# Fitting a minibinder to a nascent polypeptide-associated complex protein

The binder covered a largely hydrophobic surface on its target, a nascent polypeptide-associated complex protein from Thermoproteota. The site comprised a helix, neighboring strands and loops near the N terminus. Against it lay a 64-residue minibinder of three helices. All structures here were modeled, so every effect on binding is a prediction rather than a measurement.

Target sequence: MRFAVSPRELSKILRRMGVSVEANEVKASRVVIETEDGKRMVMEPEHVMILKIQGQYYMVEIIAPSIEEEKIEEVGEAEKPSLEIREEDVRLVAEQAGVSLEEARKALEETGGDIAAAILKLMERKG

Starting binder: PTRAETERWLELIAELVPRLTRAAMQAPGDEDADRAIERTTVDFEREPERDGSARLFEAMARAQ

A model of the two together, with the target as the first chain:
């Protein structure tokens, strides 16, 4: 049973329509998509294909039986301590609230990684 | 000047590839998948809004 068009056949089809594409299948055990709102969408793919279009852009086809979402406030079920604080988030909070990186990190820790809550908390202290 | 062409290619691929994937997945065997893929490709090329490929589409848009 086949999950998708082979890379070779897809390239041939697209070239017939005037589109230059290099298609390669990738055997991946796991794919993670990190969203802007701090979620992680995790899947174990059955098929991954990467298309390089016109030598410049990439599109990725992923086929998986399920997508599991991991939130910063993780899964520990009983209030799991979800302290996954990224350096980029710390920098963003510091810039928006006008505070040092250390203060921003502390606020993020206190809000469980919630950037908006951290910014609001810091701005309330600063007036 | 190629940014607009790239976006058109991306749109074409985004529409066609899922159709081909579905056709391949729904077929019971490899030979059936090959036939379904070819039929899907032909049907896609015959749709009015895509007939003539991107090159012809560009010329028609400019003539209007």
């Amino acid at each position: 049973m086949r999950f998708a068009v082979s890379p070779r056949e897809l390239s041939k089809i697209l070239r017939r329509m005037g589109v230059s594409v290099e298609a390669n299948e990738v055997k991946a055990s796991r794919v993670v998509i990190e969203t802007e709102d701090g979620k992680r969408m995790v899947m174990e793919p059955e098929h991954v294909m990467i298309l390089k279009i016109q030598g410049q852009y990439y599109m990725v086809e992923i086929i998986a039986p399920s997508i599991e979402e991991e939130k910063i406030e993780e899964v520990g079920e009983a209030e799991k301590p979800s302290l996954e604080i990224r350096e980029e988030d710390v920098r963003l909070v510091a810039e928006q609230a006008g505070v040092s990186l250390e203060e921003a990190r502390k606020a993020l820790e206190e809000t469980g990684g919630d950037i908006a809550a951290a910014i609001l908390k810091l701005m309330e202290r600063k007036g | 000047p190629t940014r607009a062409e790239t976006e058109r290619w991306l749109e074409l691929i985004a529409e066609l590839v899922p159709r081909l994937t579905r056709a391949a997945m729904q077929a019971p065997g490899d030979e059936d998948a090959d036939r379904a893929i070819e039929r899907t490709t032909v049907d896609f090329e015959r749709e009015p809004e895509r007939d003539g490929s991107a090159r012809l589409f560009e010329a028609m848009a400019r003539a209007q």

Each variant was made from the working design, the best found so far. Residues belong to the binder unless labeled as the target's.

## 1. L10W, E45M and S53M

L10 in helix 1 rested on target M59, while E45 in helix 2 formed a salt bridge with target R16 and touched target M17. S53 in helix 3 had no stable partner. Predicted binding after these swaps deteriorated. The variant could not be placed reliably, perhaps because of tryptophan's bulk or the lost charge.

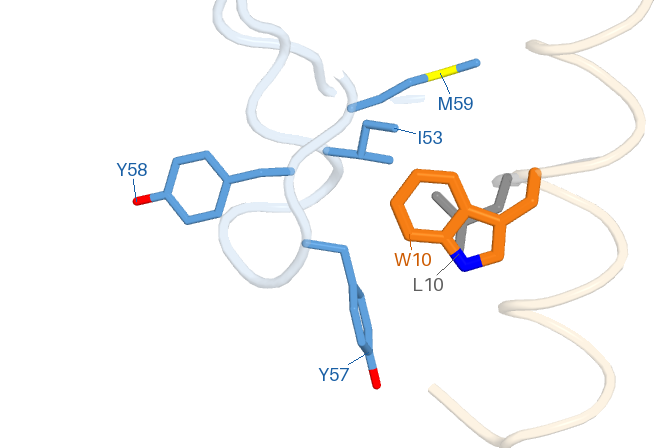
L10W near target I53, Y57 and M59, with the old side chain gray, the new one orange and target residues blue. Only one of the repeated predictions is pictured each time, with dashes for its possible hydrogen bonds; some don't hold up in repeat predictions, and the text doesn't count them.

## 2. A24V and P48I

A24 in helix 1 touched target A4, and P48 in helix 2 made no lasting contact. Against the working design, this variant won on predicted affinity and replaced it. V24 reached target R2 as well as A4, and I48 grazed target M17, although L20 left target I13. Extra nonpolar contact or removal of a helical proline may have helped.

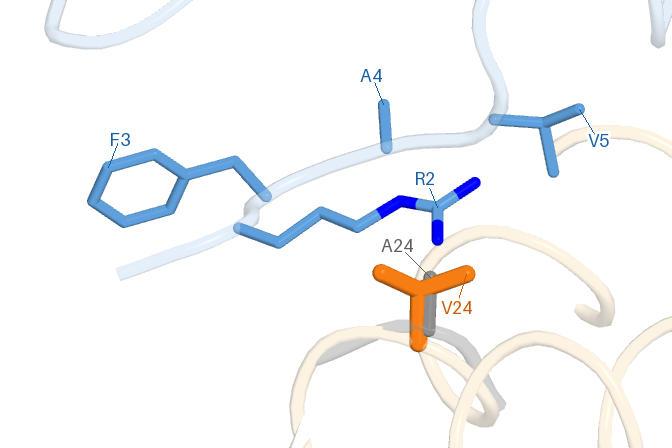
A24V beside target R2, F3, A4 and V5.

## 3. L16P, V24R and F44W

L16 in helix 1 and F44 in helix 2 both leaned on target M17, while V24 met target R2 and A4. In the models, this variant looked like a large step backward. No dependable pose emerged. Proline may have disrupted helix 1, and arginine may have been repelled by target R2.

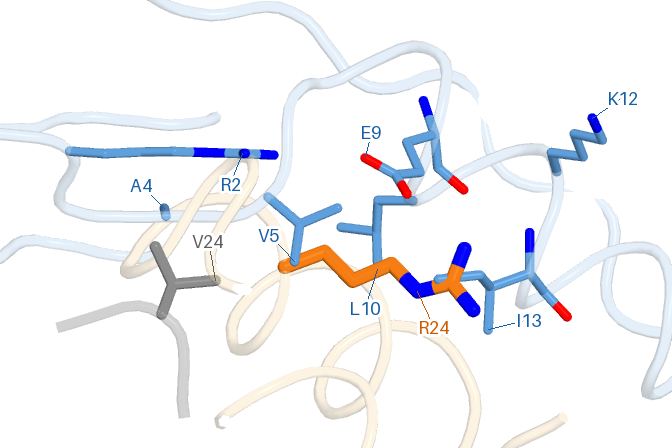
V24R overlaid on the earlier pose, near target R2, A4 and V5.

## 4. E7I, V24A and S53T

V24 lay against target R2 and A4, whereas E7 in helix 1 and S53 had no regular partners. The variant was predicted to bind the target worse. A24 kept only target A4, and I7 and T53 gained nothing. Reduced packing was one possible cause, but the other swaps could have affected the binder's fold.

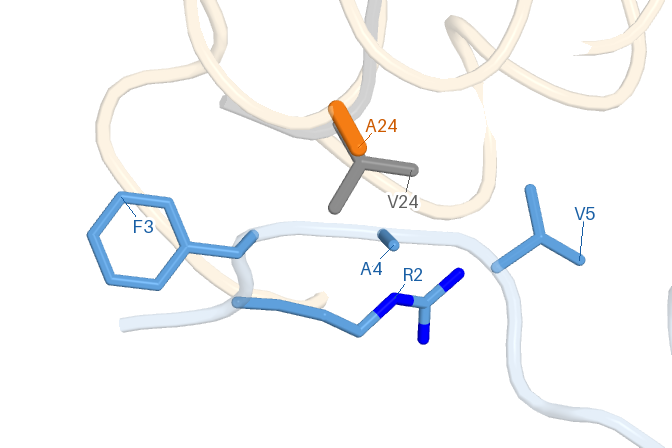
V24A beside target R2, F3, A4 and V5.

## 5. L20F and V24I

L20 in helix 1 touched target V5, and V24, a turn away, touched target R2 and A4. For the modeled complex, enlarging both was an affinity-reducing change. Yet F20 reached target V5, L10 and I13, I24 spanned target R2 through V5, and V17 gained target E61. The added contact may have reflected crowding more than good fit.

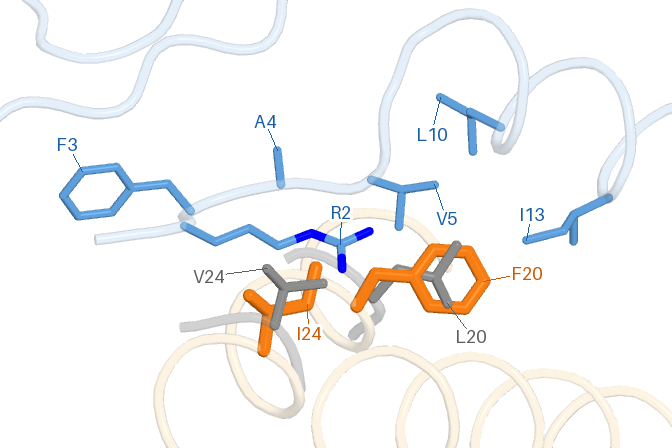
V24I and L20F among target R2, A4, V5, L10 and I13.

## 6. L20E, I37V and E45N

L20 and helix 2's I37 shared target V5, while E45 engaged target R16 and M17. After these swaps, the binder was expected to bind far more loosely. Its position became uncertain. Plausible costs included a charge in a hydrophobic patch, a shorter side chain at 37 and the loss of a salt bridge.

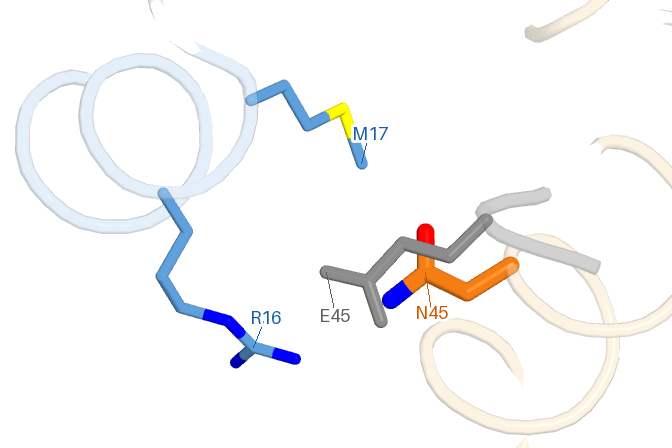
E45N overlaid on the earlier pose, beside target R16 and M17.

## 7. T6M, L20M and F44V

T6 in helix 1 contacted target Y57, L20 target V5, and F44 target M17. Computed binding declined after these swaps. M6 added target Q54, M20 added target I13, and V17 gained target E61. V44 still met target M17, so the contacts offered no clear explanation, though valine may have covered it less fully.

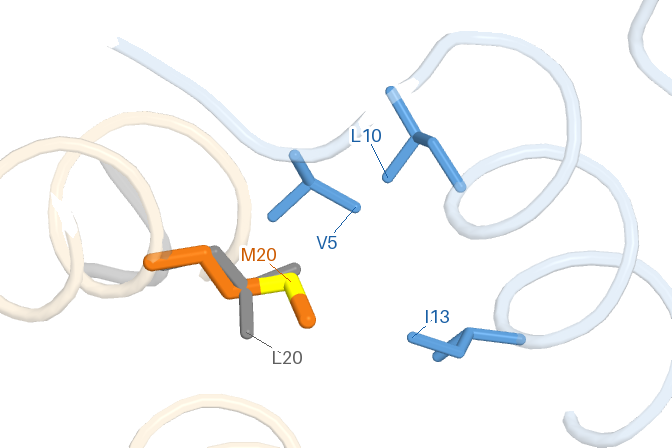
L20M beside target V5, L10 and I13.

## 8. L10W, I13W and D30W

L10 lay on target Y57 and M59, and I13 in helix 1 nestled among target L14, V19, I53 and M59. D30 in helix 2 brushed target R2. Against the working design, the variant lost heavily on predicted affinity. Modeling found no trustworthy arrangement, possibly because two tryptophans overfilled the center of the interface.

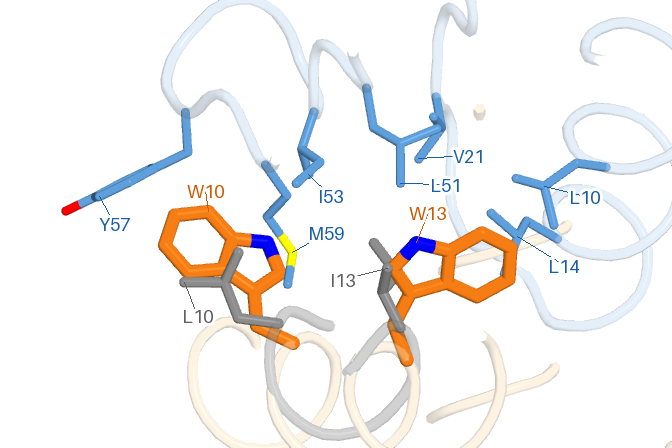
I13W and L10W overlaid on the earlier pose, among target L14, I53, Y57 and M59.

## 9. L10S and L16M

L10 covered target Y57 and M59, and L16 touched target M17. As predicted binders go, this variant looked like a step backward. S10 only skimmed target M59, while M16 reached target I13 and M17. Small, polar serine probably gave up more packing than methionine supplied.

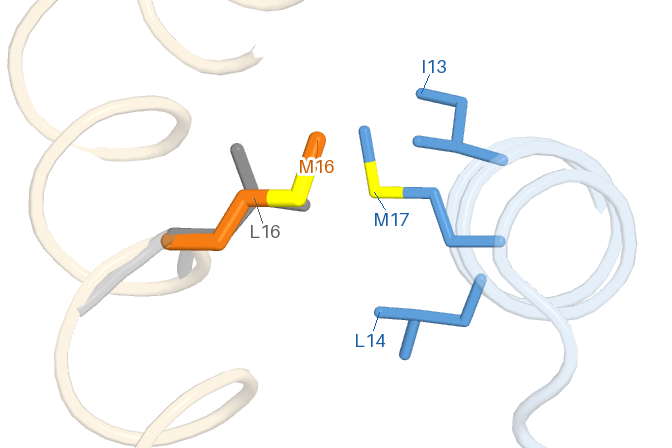
L16M beside target I13, L14 and M17.

## 10. W9H and T21I

In helix 1, W9 rested on target V19 and Q54, while T21 hydrogen-bonded to target E61 and touched target I63. The variant was computed to bind less well. H9 kept target V19 and hydrogen-bonded to target Q54, which P1 also reached. I21 touched both former partners without the hydrogen bond, and M25 lost target F3. The smaller ring or the unpaired target glutamate may have been costly.

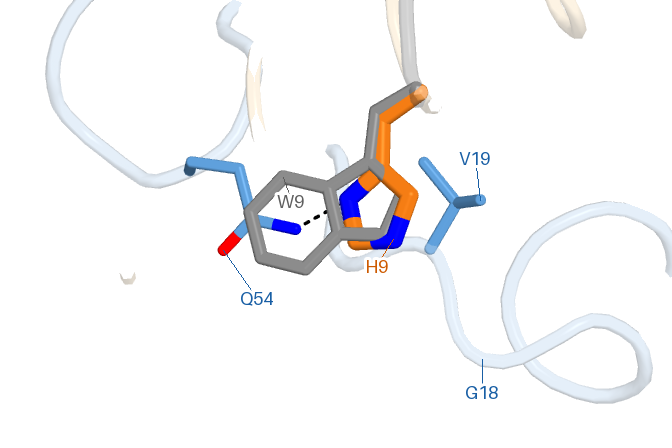
W9H beside target G18, V19 and Q54.

## 11. T6F, A14L and E38D

T6 met target Y57, A14 in helix 1 grazed target M59, and E38 in helix 2 grazed target R16. Together the swaps reduced the complex's predicted affinity. F6 stayed on target Y57, but L14 and D38 had no stable partners, and L10 lost target M59. Added bulk may have shifted helix 1, and aspartate may have been too short to reach.

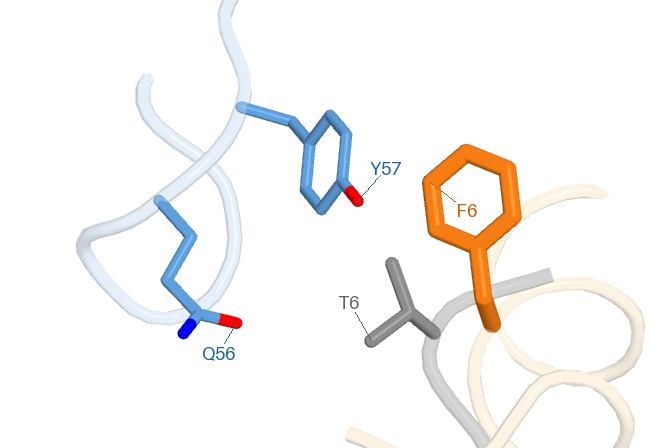
T6F beside target Q56 and Y57.

## 12. I13K and F44L

I13 sat among target L14, V19, I53 and M59, and F44 lay against target M17. After these swaps, the binder was predicted to hold much more loosely. It found no convincing placement. Burying lysine's charge among hydrophobic side chains was a likely penalty, although F44L could have contributed.

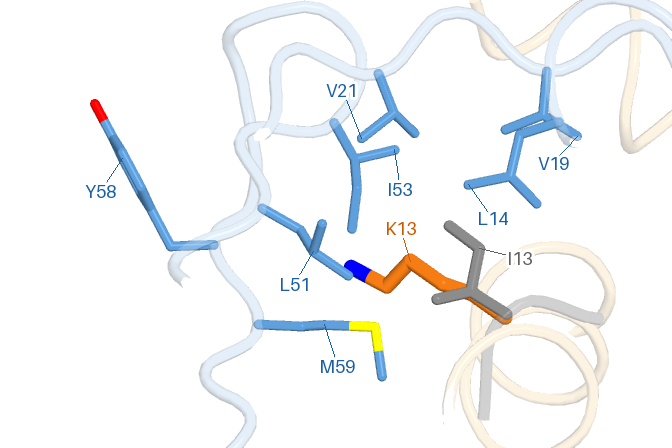
I13K overlaid on the earlier pose, among target L14, V19, I53 and M59.

## 13. V24A and R55E

V24 contacted target R2 and A4, while R55 in helix 3 had no consistent partner. Predicted binding improved greatly, and this variant became the working design. A24 only brushed target R2, A4 and V5, and E55 made no stable contact. W9 gained target I53 and Y57 and A14 settled on target M59, while I13 lost target L14 and L20 lost target V5.

Contacts at the swapped positions did not explain the gain. Helix 1 may have reseated, or the charge reversal may have suited the target's basic N-terminal region from a distance.

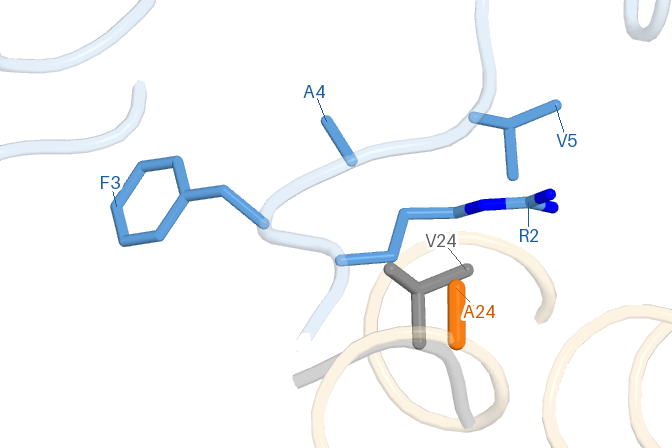
V24A near target R2, F3, A4 and V5.

## 14. L20F, D30Y and V42Q

L20 now rested on target I13, D30 skimmed target M1 and R2, and V42 in helix 2 skimmed target R16. The variant lost to the working design by a wide margin in computed affinity. F20 spanned target V5, L10 and I13, Y30 lay on target R2, and Q42 still grazed target R16. E45 lost target M17. Again, aromatic bulk may have disturbed the fit.

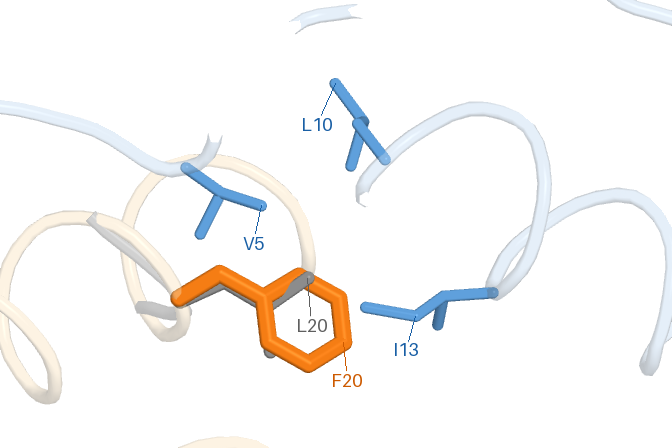
L20F beside target V5, L10 and I13.

## 15. L10R, A24E and D30F

L10 leaned on target Y57, A24 lightly touched target R2, A4 and V5, and D30 brushed target M1 and R2. The prediction looked like a major step backward. No reliable complex emerged, perhaps because two new charges faced largely nonpolar surface.

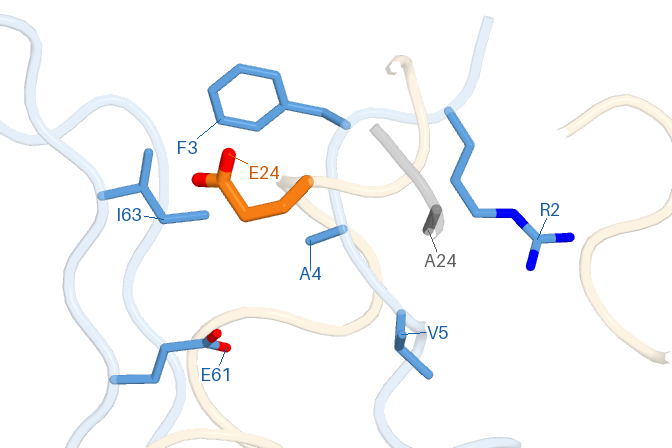
A24E overlaid on the earlier pose, near target R2, A4, V5 and E61.

## 16. L20Y, A24D and A61Q

L20 met target I13, A24 grazed target R2, A4 and V5, and A61 in helix 3 sat against target G18. The variant was predicted to bind the target far worse. Its pose was unresolved. Each swap introduced a larger, more polar side chain where there may have been little room or water.

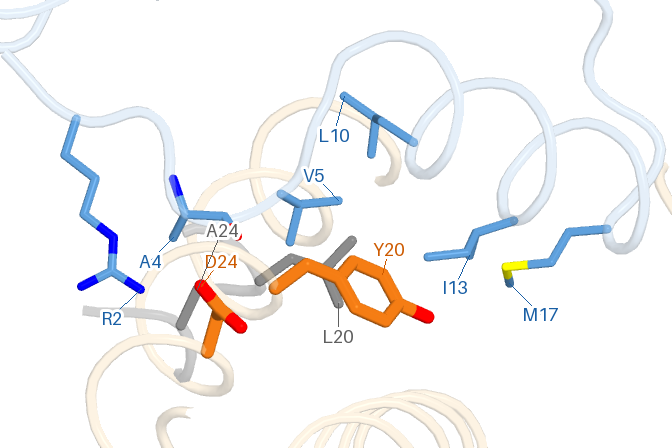
L20Y and A24D near target R2, A4, V5 and I13.

## 17. P18G, A24V and P28G

P18 in helix 1 brushed target E61, A24 brushed target R2, A4 and V5, and P28 in the following loop had no lasting partner. For the modeled complex this was an affinity-enhancing change, and all three swaps were kept. V24 packed against target A4 and V5, T21 gained target I63, and L16 lost target M17. Neither glycine held the target, but replacing the prolines may have let the backbone settle.

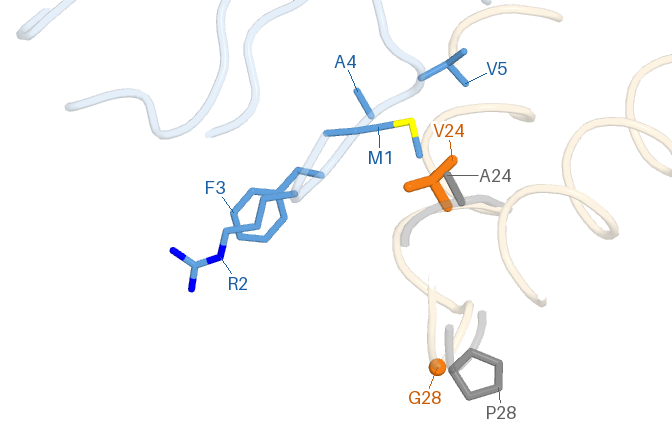
A24V and P28G near target M1, R2, A4 and V5.

## 18. M25Y and F44V

M25 in helix 1 lay on target F3, and F44 on target M17. After these swaps, the binder was expected to bind more loosely. Y25 added target M1 and L16 regained target M17, but V44 scarcely reached that methionine. Losing the phenyl ring may have outweighed the gains.

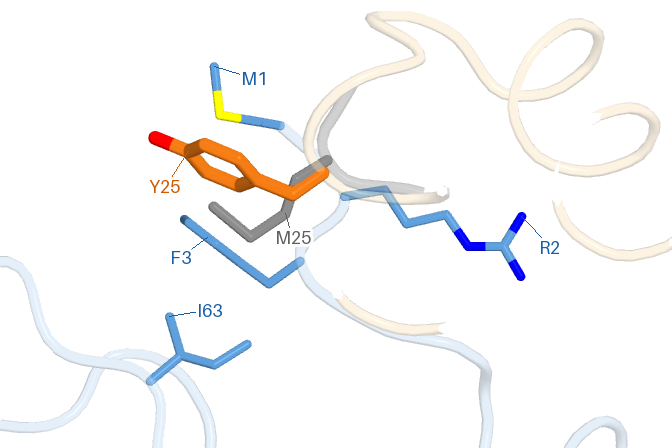
M25Y beside target M1, R2, F3 and I63.

## 19. R22E and V24A

R22 in helix 1 had no stable partner, and V24 contacted target A4 and V5. Predicted binding remained comparable, so the working design stood. E22 found no partner, and A24 grazed target R2, A4 and V5. T21 gained target A4, while M60 lost a backbone hydrogen bond to target Q54. Small effects may have canceled.

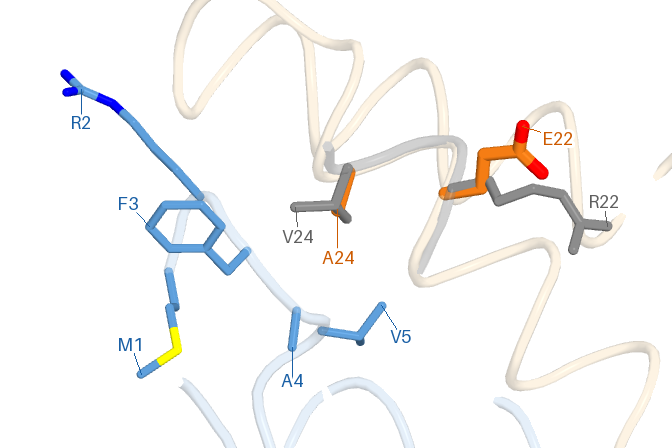
V24A and R22E near target R2, F3, A4 and V5.

## The resulting design

The best design was variant 17, which carried P18G, A24V, P28G, P48I and R55E. It had a confidently modeled interface and was predicted to bind far better than the start.

Final binder: PTRAETERWLELIAELVGRLTRAVMQAGGDEDADRAIERTTVDFEREIERDGSAELFEAMARAQ

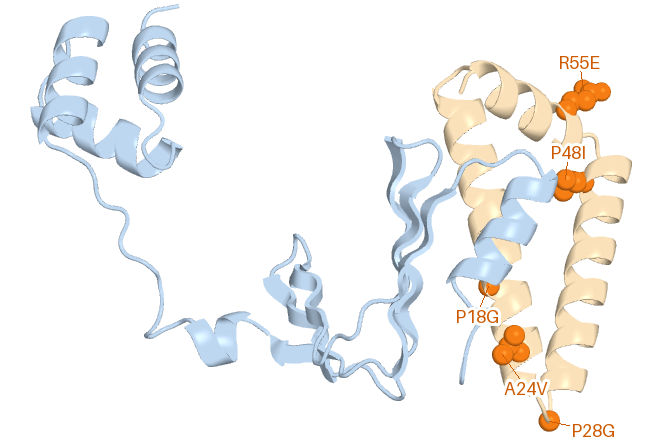
The whole final complex, with the target pale blue, the binder pale orange and side chains that differ from the start as orange spheres.

## What this target wants from a binder

The predictions favored a hydrophobic stripe along helix 1. W9, L10 and I13 together covered target V19, I53, Y57 and M59, while V17 and L20 met target V5, L10 and I13. Tryptophan at 9 and medium aliphatic side chains at 10, 13 and 20 fared best. T21 supplied a hydrogen bond to target E61, and M25 covered target F3. Either alanine or valine served at 24, depending on the accompanying swaps.

On helix 2, the models favored phenylalanine at 44 against target M17 and glutamates at 38 and 45 for target R16. On helix 3, F57 covered target M17 and V19, and the small A61 fitted against target G18. Every predicted gain paired a swap at 24 with proline removal or R55E, at positions making little or no contact.

Because swaps always came in groups, these preferences remain inferences. The predictions argued against charges or aromatic bulk at 10, 13 and 20, charges at 24, shrinking 10 or 44, and giving up the glutamates facing target R16. Touching more target residues was not enough to improve predicted binding.